# Substitutions in an antibody Fv against a DUF4252 domain-containing protein

The target is a DUF4252 domain-containing protein from Cytophagales.

Target sequence: MMKAKLIGILLLAVAACTPKSEYQVMLERELASEVRNDSLFLGFHFGMSQKDFYASCWDMNKQGLLIQGPSNLSVEYFLDDELDFPAFMRFYPQFDQQNAIYNMPVEFVYKAYAPWDKTTSSDSLLLDVKDLMEDWYGEGFVFLEDPEGARSVWVKVDGNRRIRIFKRDVSVVAMDISDMTNGKMKEKDG

Starting Fv, numbered sequentially along each chain: VH: EVQLLESGGGLVQPGGSLRLSCAASGFTFSDYRMMWVRQAPGKGLEWVSSINALGGNTFYADTVKGRFTISRDNSKNTLYLQMNSLRAEDTAVYYCARARGWSKTTLDYWGQGTLVTVSS VL: QSALTQPASVSGSPGQSITISCTGTSSDELTRRVVSWYQQHPGKAPKLMIYDTSKRPSGVSNRFSGSKSGNTASLTISGLQAEDEADYYCSSRAKGAYVVFGTGTKVTVL

The predicted pose of the binder on its target:
């Protein structure tokens, strides 16, 4: 439940009425299609080895495209004009037992976030990121909310690839891109 | 070389329709957001419409919303603008333009434009 | 929304530097956003000169530079040459519309 508590358990708990069956229908349909979408972003993909991930990051760093993020396992990319305001995009993939990428947690934050400026809040950023992800991955995000309205997520499934976007706190929007056919995703509830 | 070539402009009466096309070459068309920008004679540039790389998200200036439809055929490397219910104020040179990278605002290559004249 | 505000014209002599301003119509419209600049010769399509406020595309002379302070962006042309005589437009993202252009500035080389 560690990464999934930021991400996954919310969706399963919301299955009682409408619109919870919309997500379940989408997930079952997409997995049954056996379509594979392995692409993430910046040339990263499901199945990429840890070695190749580091090599790609070093190459992009030498070109000035990526830098070390503010934490130990974090890579930072600047979104200068892809969102309404400049933002940091921070990520570090998770590797399966074969040292291959199966999940990509991502965080976004506006560079000029201020707690008194609602236009830079995660409420605004959530919509901005969702629009950008529709540009990258297409339409089909559905909104899910738990019965009490305390937690919500935008989710899309296309083939094996699940994309979730949600507010982590007042300034940060989180995303994960998961290979739902990978055995590590099945272990999340253990 | 990136090339964008607009066609389909001409003279049309108010209330009429035209369909503009933009043939793209020299780049992977399906990777790029595309836009239409117009310029009335002697006037400045006005953004008209944008479409994302996959074609599912479209955006319009208020002045054309409901009358114009942007579309693309990625198998033919072609961008389109269907213009209906044309008015005299739609008279302009219409440019096809490509967005830089993932930008929603910056246009790195432009076509030569096609003239649309709306006159009785 | 409204176009970004630019002076109608700016002039200079060959070899001089000139600056073209671009101001958001609301007090913070440009403050946190990037600005692009386009050059347009008569009868020609616009050409991108500056993106991300201060970066030049490949093939654009380093005589062109961009900057921004608060709600005002600036394009500076140093070592002014006859071929710099053209119309110049700034552009950015605007609330209620995805792309806004400035009103345009005619540069005259004396």
């Amino acid at each position: 439940m560690m990464k999934a508590k930021l991400i996954g358990i919310l969706l399963l708990a919301v299955a009682a009425c409408t619109p919870k069956s919309e997500y379940q229908v989408m997930l079952e349909r997409e997995l049954a299609s056996e379509v594979r979408n392995d692409s993430l972003f910046l040339g990263f993909h499901f199945g990429m080895s840890q070695k190749d991930f580091y090599a790609s990051c070093w190459d992009m760093n030498k070109q000035g495209l990526l830098i070390q993020g503010p934490s130990n396992l974090s890579v930072e990319y600047f979104l200068d004009d892809e969102l309404d305001f400049p933002a940091f995009m921070r990520f570090y993939p998770q590797f399966d037992q074969q040292n291959a990428i199966y999940n990509m947690p991502v965080e976004f934050v506006y560079k000029a976030y201020a707690p008194w400026d609602k236009t830079t809040s995660s409420d605004s950023l959530l919509l901005d990121v969702k629009d950008l992800m529709e540009d990258w991955y297409g339409e089909g995000f559905v909104f899910l909310e738990d019965p009490e309205g305390a937690r919500s997520v935008w989710v899309k499934v296309d083939g094996n690839r699940r994309i979730r976007i949600f507010k982590r706190d007042v300034s940060v929007v989180a995303m994960d891109i998961s290979d739902m056919t990978n055995g590590k995703m099945k272990e999340k509830d253990g | 070389e990136v090339q964008l070539l607009e066609s389909g402009g001409g003279l049309v009466q108010p209330g009429g329709s035209l369909r503009l096309s933009c043939a793209a070459s020299g780049f992977t068309f399906s990777d790029y957001r595309m836009m239409w920008v117009r310029q009335a004679p002697g006037k400045g540039l006005e953004w008209v419409s944008s479409i994302n790389a996959l074609g599912g998200n479209t955006f319009y200036a208020d002045t054309v919303k409901g009358r114009f439809t942007i579309s693309r055929d990625n198998s033919k490397n072609t961008l389109y603008l269907q213009m209906n219910s044309l008015r005299a104020e739609d008279t302009a040179v219409y440019y096809c333009a490509r967005a830089r990278g993932w930008s929603k605002t910056t246009l790195d290559y432009w076509g030569q434009g096609t003239l649309v004249t709306v006159s009785s | 929304q409204s176009a970004l505000t630019q002076p109608a014209s700016v002039s200079g002599s060959p070899g001089q530097s000139i600056t073209i301003s671009c101001t958001g119509t609301s007090s913070d419209e440009l403050t946190r956003r990037v600005v692009s600049w386009y050059q347009q010769h008569p009868g020609k399509a616009p050409k991108l000169m500056i993106y991300d406020t201060s970066k030049r595309p490949s093939g654009v002379s380093n005589r062109f530079s961009g900057s921004k302070s608060g709600n005002t962006a600036s394009l500076t042309i140093s070592g002014l040459q006859a071929e710099d005589e053209a119309d110049y437009y700034c552009s950015s993202r605007a609330k209620g519309a995805y792309v806004v252009f400035g009103t345009g500035t005619k540069v005259t080389v004396l």

All structures here, and all calls on whether binding goes up or down, come from computation rather than measurement.

## VH S103A and VL R33P

For VH S103A with VL R33P, the model expects binding to fall. Neither the starting Fv nor this mutant settles into a reliable pose, so contacts can't explain these changes in CDR-H3 and CDR-L1. The start remains the baseline.

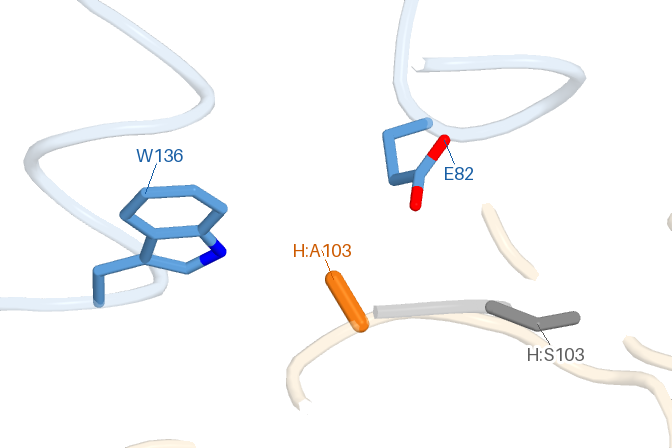
VH S103A near target Glu82 and Trp136, with the old binder laid onto the new pose (old side chain gray, new orange, target residues blue). The close-ups each come from a single predicted structure, whose polar contacts are dashed; some don't hold up in repeat predictions, and the text doesn't count them.

## VH N52I and VL V34S

So here's the deal with VH N52I plus VL V34S: predicted binding is far better. A defined pose appears, with VH Ile52 in CDR-H2 resting against target Asp135 and Trp136, and VL Ser34 in CDR-L1 hydrogen bonding to the target's Asp80 backbone. Isoleucine plausibly suits the tryptophan ring better than polar asparagine does, though either substitution could be responsible. Both enter the baseline.

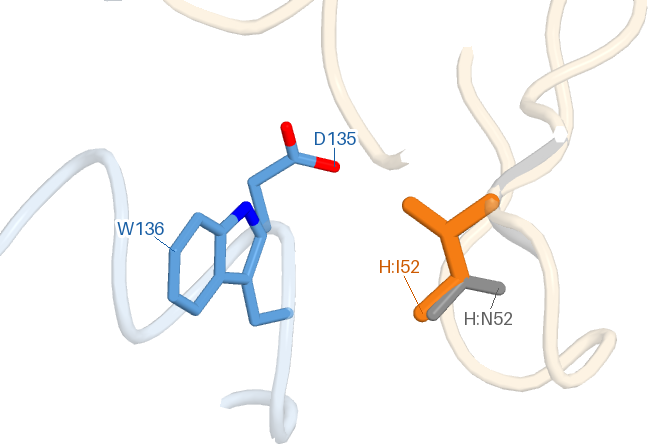
VH N52I with target Asp135 and Trp136, the old binder laid onto the new pose.

## VH W102V and VL A97Y

Built from that baseline, the VH W102V, VL A97Y mutant is predicted to be a much weaker binder. The pose becomes uncertain. In the baseline, VH Trp102 in CDR-H3 lies against target Phe41, Leu42 and Trp136, a hydrophobic patch that valine is probably too small to cover. VL Ala97 only grazes target Asp135, but tyrosine might crowd that spot.

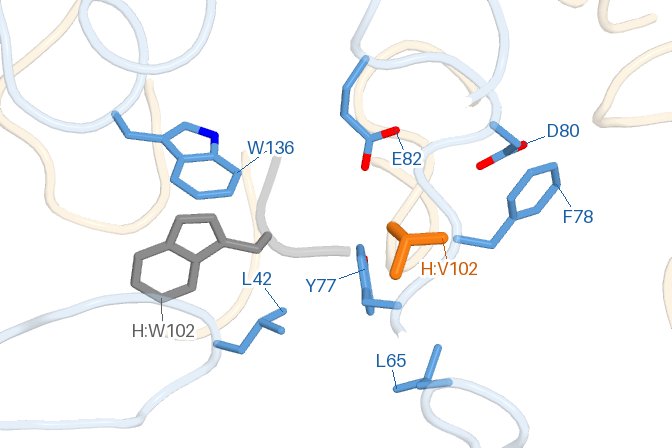
VH W102V among target residues including Leu42 and Trp136, the mutant laid onto the earlier design's pose.

## VH N57Y and VH S103G

VH N57Y with VH S103G is computed to be strongly unfavorable for binding. No dependable pose remains. Baseline VH Asn57 in CDR-H2 hydrogen bonds to the backbone of target Glu134 and Asp135, which a bulky tyrosine may be unable to copy. Glycine also removes the VH Ser103 hydroxyl that bonds to target Trp136, so both are suspects.

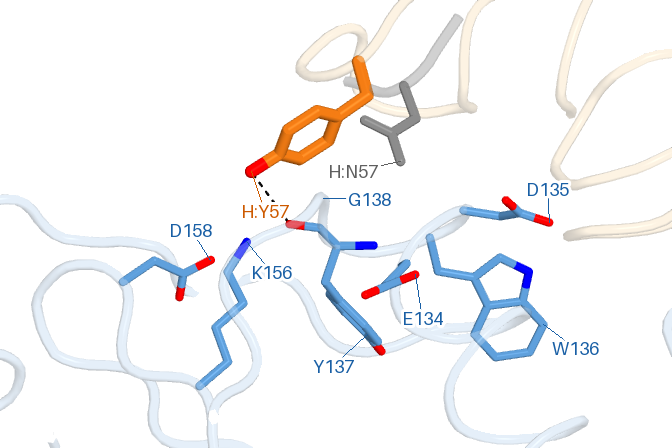
VH N57Y beside target Glu134, Asp135 and Trp136.

## VH R33G and VH R100I

In the VH R33G, VH R100I mutant, the Fv's modelled hold on the target is far weaker. The model can no longer place it reliably. In the baseline, VH Arg33 in CDR-H1 forms a salt bridge with target Asp135, and VH Arg100 in CDR-H3 pairs with target Asp80 and Asp81. Losing two positive charges against this acidic surface is the likely problem.

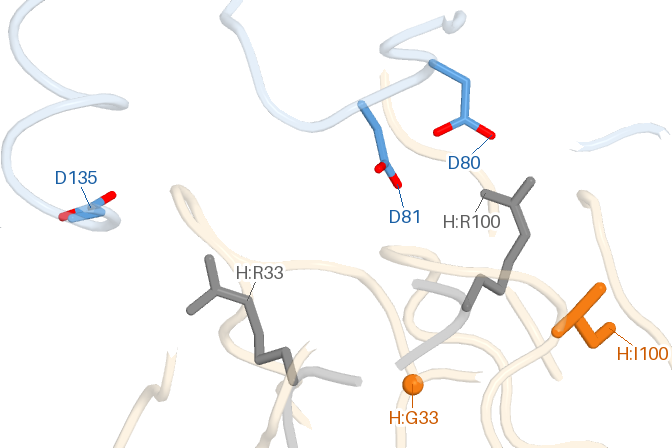
VH R100I and R33G with target Asp80, Asp81 and Asp135.

## VH T106R and VL R93H

For VH T106R with VL R93H, the model expects binding to fall sharply. Again the pose is unresolved. Baseline VH Thr106 hydrogen bonds to target Asp81 through both backbone and side chain, a fit that a long arginine may disrupt. VL Arg93 in CDR-L3 touches target Glu82 and Leu83 and forms salt bridges with Asp84 and Asp128. Histidine, shorter and mostly neutral, probably can't replace it.

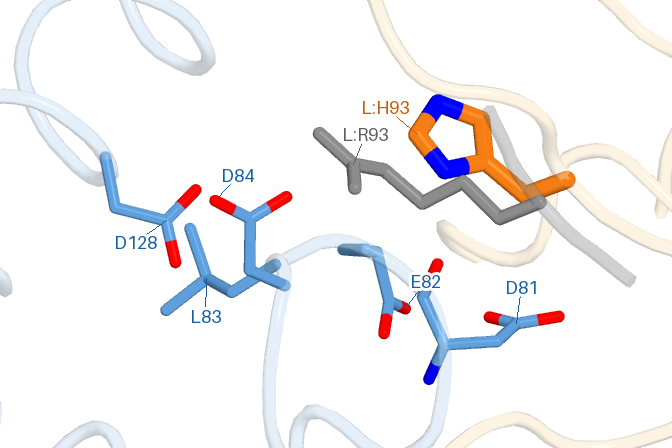
VL R93H with target Asp81 through Asp84 and Asp128.

## VH R33K and VH D108A

With VH R33K plus VH D108A, the deal is that predicted binding improves. The contacts don't readily explain it. VH Lys33 gives up the salt bridge to target Asp135, and VH position 108 in CDR-H3 makes no lasting contact before or after. Elsewhere, VL Lys95 gains a salt bridge to target Asp84, while VH Arg100 loses its bridge to Asp81.

Removing a negative charge may help against an acidic target, but that is an inference. Both substitutions carry forward.

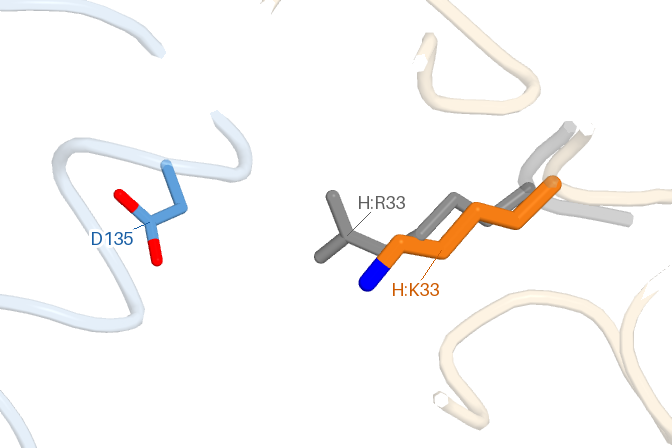
VH R33K beside target Asp135.

## VH I52M and VH R100S

Made from the updated baseline, the VH I52M, VH R100S mutant is expected to be much the weaker binder. It has no trustworthy pose. Serine can't maintain the salt bridge between VH Arg100 and target Asp80, and flexible methionine may sit less snugly on target Trp136 than isoleucine does. Both mutants lacking Arg100 fare badly, which points to that charge without isolating it.

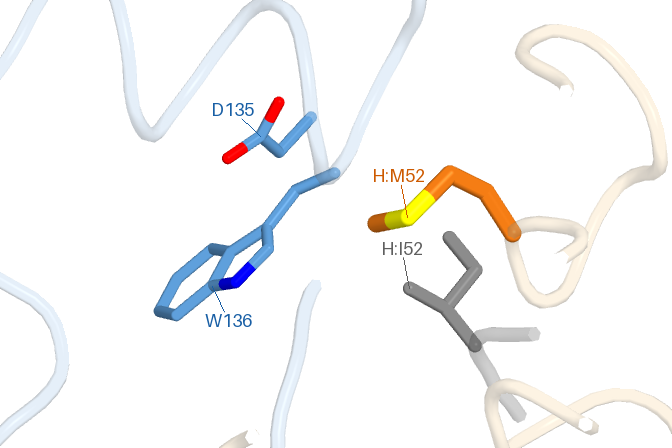
VH I52M with target Asp135 and Trp136.

## VH S103G and VL S34V

VH S103G with VL S34V is predicted to be favorable for binding. Baseline VH Ser103 hydrogen bonds to target Glu82 and touches Trp136, whereas glycine only brushes Glu82. VL Val34, the original residue, trades serine's backbone hydrogen bond for packing against target Asp80 and Asp81. That packing, or extra freedom in CDR-H3, may outweigh the lost bonds. Both join the baseline.

Since Gly103 is tolerated here, N57Y looks the likelier culprit in their earlier pairing.

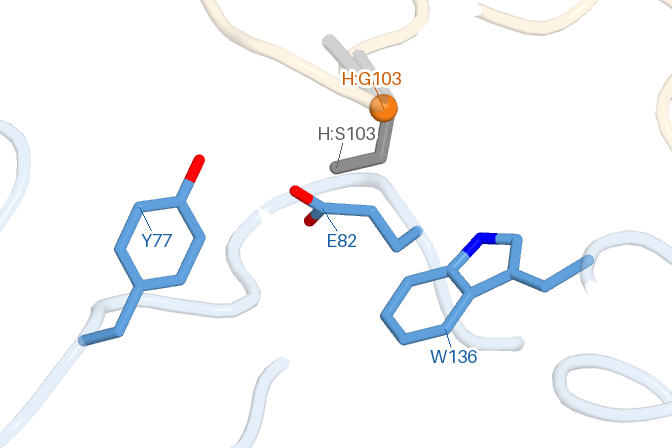
VH S103G with target Tyr77, Glu82 and Trp136.

## VH I52N and VH W102V

In the VH I52N, VH W102V mutant, the computed grip on the target is far weaker. VH Asn52 leaves target Trp136 and hydrogen bonds to the Asp135 backbone. VH Val102 loses target Phe41, Leu42 and Trp136, merely skimming Tyr77 and Glu82. VH Leu54 also comes off Trp136, so the hydrophobic cluster seems to unravel, and new hydrogen bonds from VL evidently don't compensate.

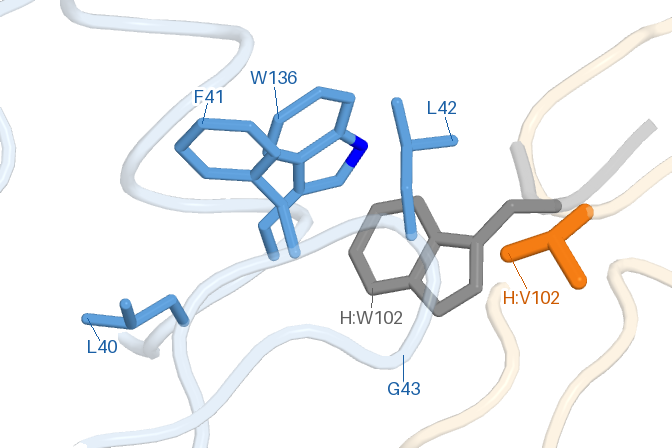
VH W102V with target Phe41, Leu42 and Trp136.

## VL R32H and VL K95L

For VL R32H with VL K95L, the model expects binding to drop. VL His32 in CDR-L1 keeps arginine's packing on target Phe85 but loses the salt bridge to Asp117 and the hydrogen bond to Thr119. VL position 95 in CDR-L3 hardly reaches target Asp84 as either lysine or leucine. The contacts point toward position 32, although removing lysine's charge could also matter.

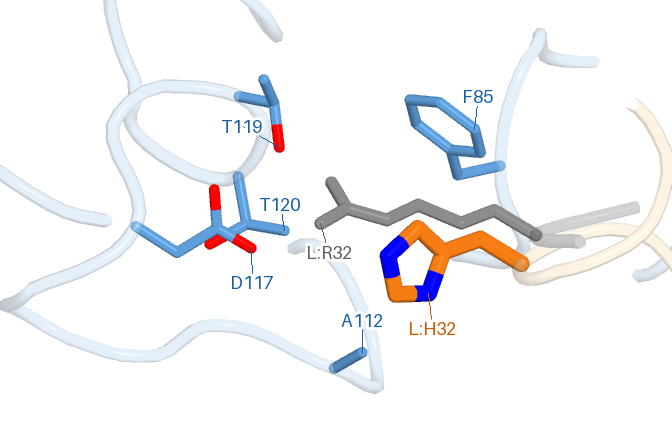
VL R32H with target Phe85, Asp117 and Thr119.

## VH K33R and VH W102V

Here's the deal with VH K33R plus VH W102V: modelled binding is far worse. VH Arg33 regains its salt bridge to target Asp135, but VH Val102 loses Phe41 and Leu42 and scarcely contacts Trp136. The pose shifts, and VH Ile52 and Leu54 both leave that target tryptophan. W102V has now accompanied large drops with three different partners, strongly suggesting that the big aromatic ring anchors the interface.

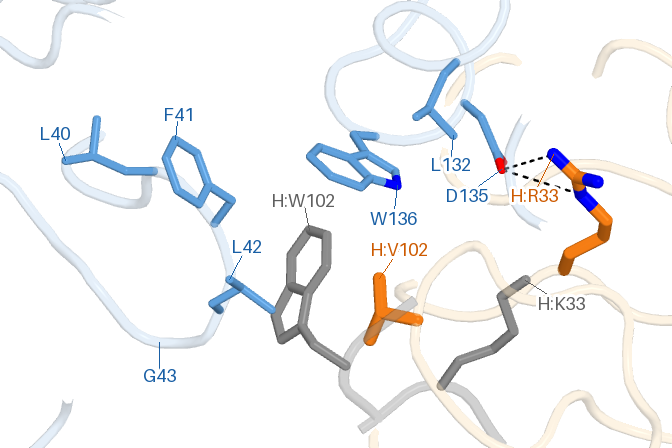
VH W102V and K33R with target Phe41, Leu42, Asp135 and Trp136.

## VH G103S and VH T105S

Derived from the same baseline, the VH G103S, VH T105S mutant is the weaker binder in the prediction. VH Ser103 recovers its hydrogen bond to target Glu82 and its contact with Trp136. Meanwhile, VH Ser105 keeps only its backbone hydrogen bond to target Asp81, losing the bonds made by threonine's side chain. Threonine's methyl may hold the hydroxyl in position, though losing glycine could contribute too.

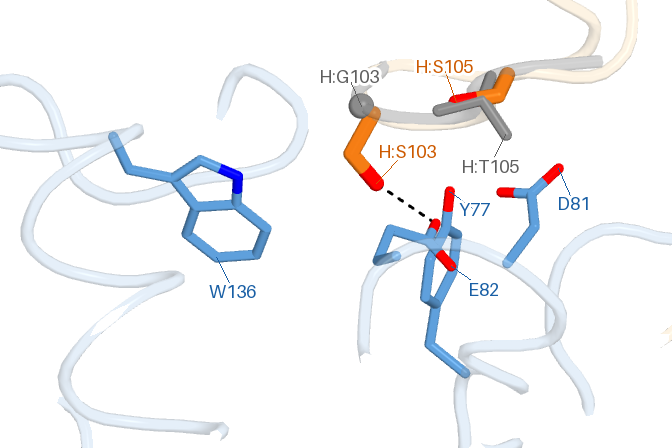
VH G103S and T105S with target Tyr77, Asp81, Glu82 and Trp136.

## VH L54R and VL R93H

VH L54R with VL R93H is predicted to be very unfavorable for binding. VH Leu54 in CDR-H2 nestles against target Ser39, Trp136 and Tyr137, while arginine makes only a hydrogen bond to Ser39. VL His93 loses the bond to the target's Glu82 backbone and the salt bridge to Asp84, leaving glancing contacts. Either loss could hurt, so the baseline stays.

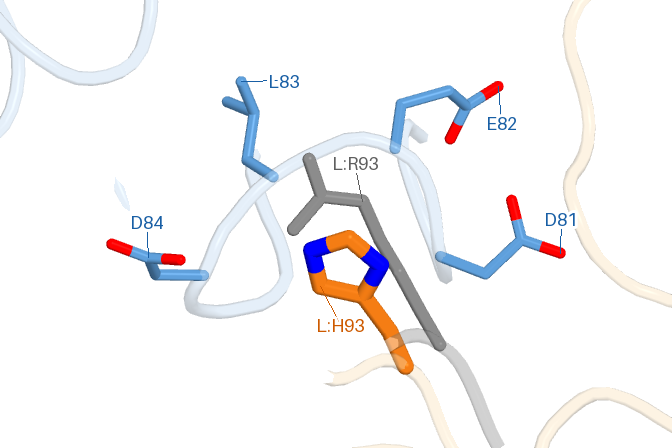
VL R93H with target Asp81, Glu82, Leu83 and Asp84.

## The final design and what the target wants

The best design carries VH R33K, N52I, S103G and D108A, with VL back at its starting sequence. It has a confidently modelled interface and is predicted to bind far better than the start.

Final sequence: VH: EVQLLESGGGLVQPGGSLRLSCAASGFTFSDYKMMWVRQAPGKGLEWVSSIIALGGNTFYADTVKGRFTISRDNSKNTLYLQMNSLRAEDTAVYYCARARGWGKTTLAYWGQGTLVTVSS VL: QSALTQPASVSGSPGQSITISCTGTSSDELTRRVVSWYQQHPGKAPKLMIYDTSKRPSGVSNRFSGSKSGNTASLTISGLQAEDEADYYCSSRAKGAYVVFGTGTKVTVL

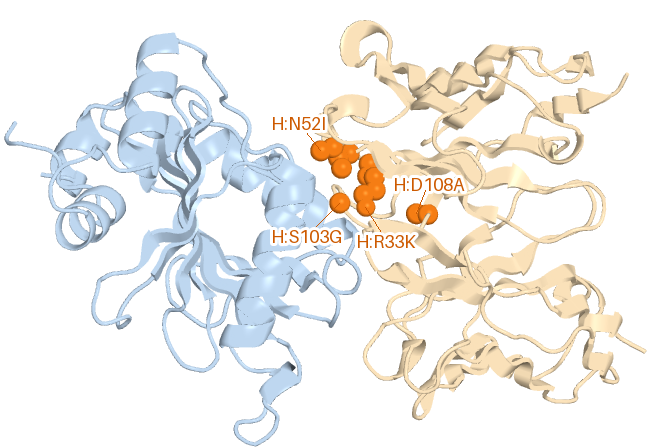
The final complex, with the target pale blue, the binder pale orange and side chains that differ from the start as orange spheres.

Every substitution comes paired with another, so single-position preferences are inferences. The predictions favor hydrophobic cover around target Trp136: a large aromatic at VH 102 that also reaches Phe41 and Leu42, supported by aliphatic VH Ile52 and Leu54. Beside them, compact VH Asn57 bonds to the target's Asp135 backbone.

Along the target's acidic stretch from Asp80 to Asp84, they favor long, positive side chains: VH Arg100 and Lys104, and VL Arg33 and Arg93. VL Arg32 does the same job at target Asp117. Threonines at VH 105 and 106 supply hydrogen bonds to target Asp81, while VH 103 can be as small as glycine.

The predictions argue against shrinking VH Trp102, putting polar residues at VH 52 or 54, adding bulk at VH 57 or 106, and removing the charge at VH 100, VL 32 or VL 93. They don't reward every polar contact, either: the best design does without both the VH Arg33 salt bridge and the VH Ser103 hydrogen bond.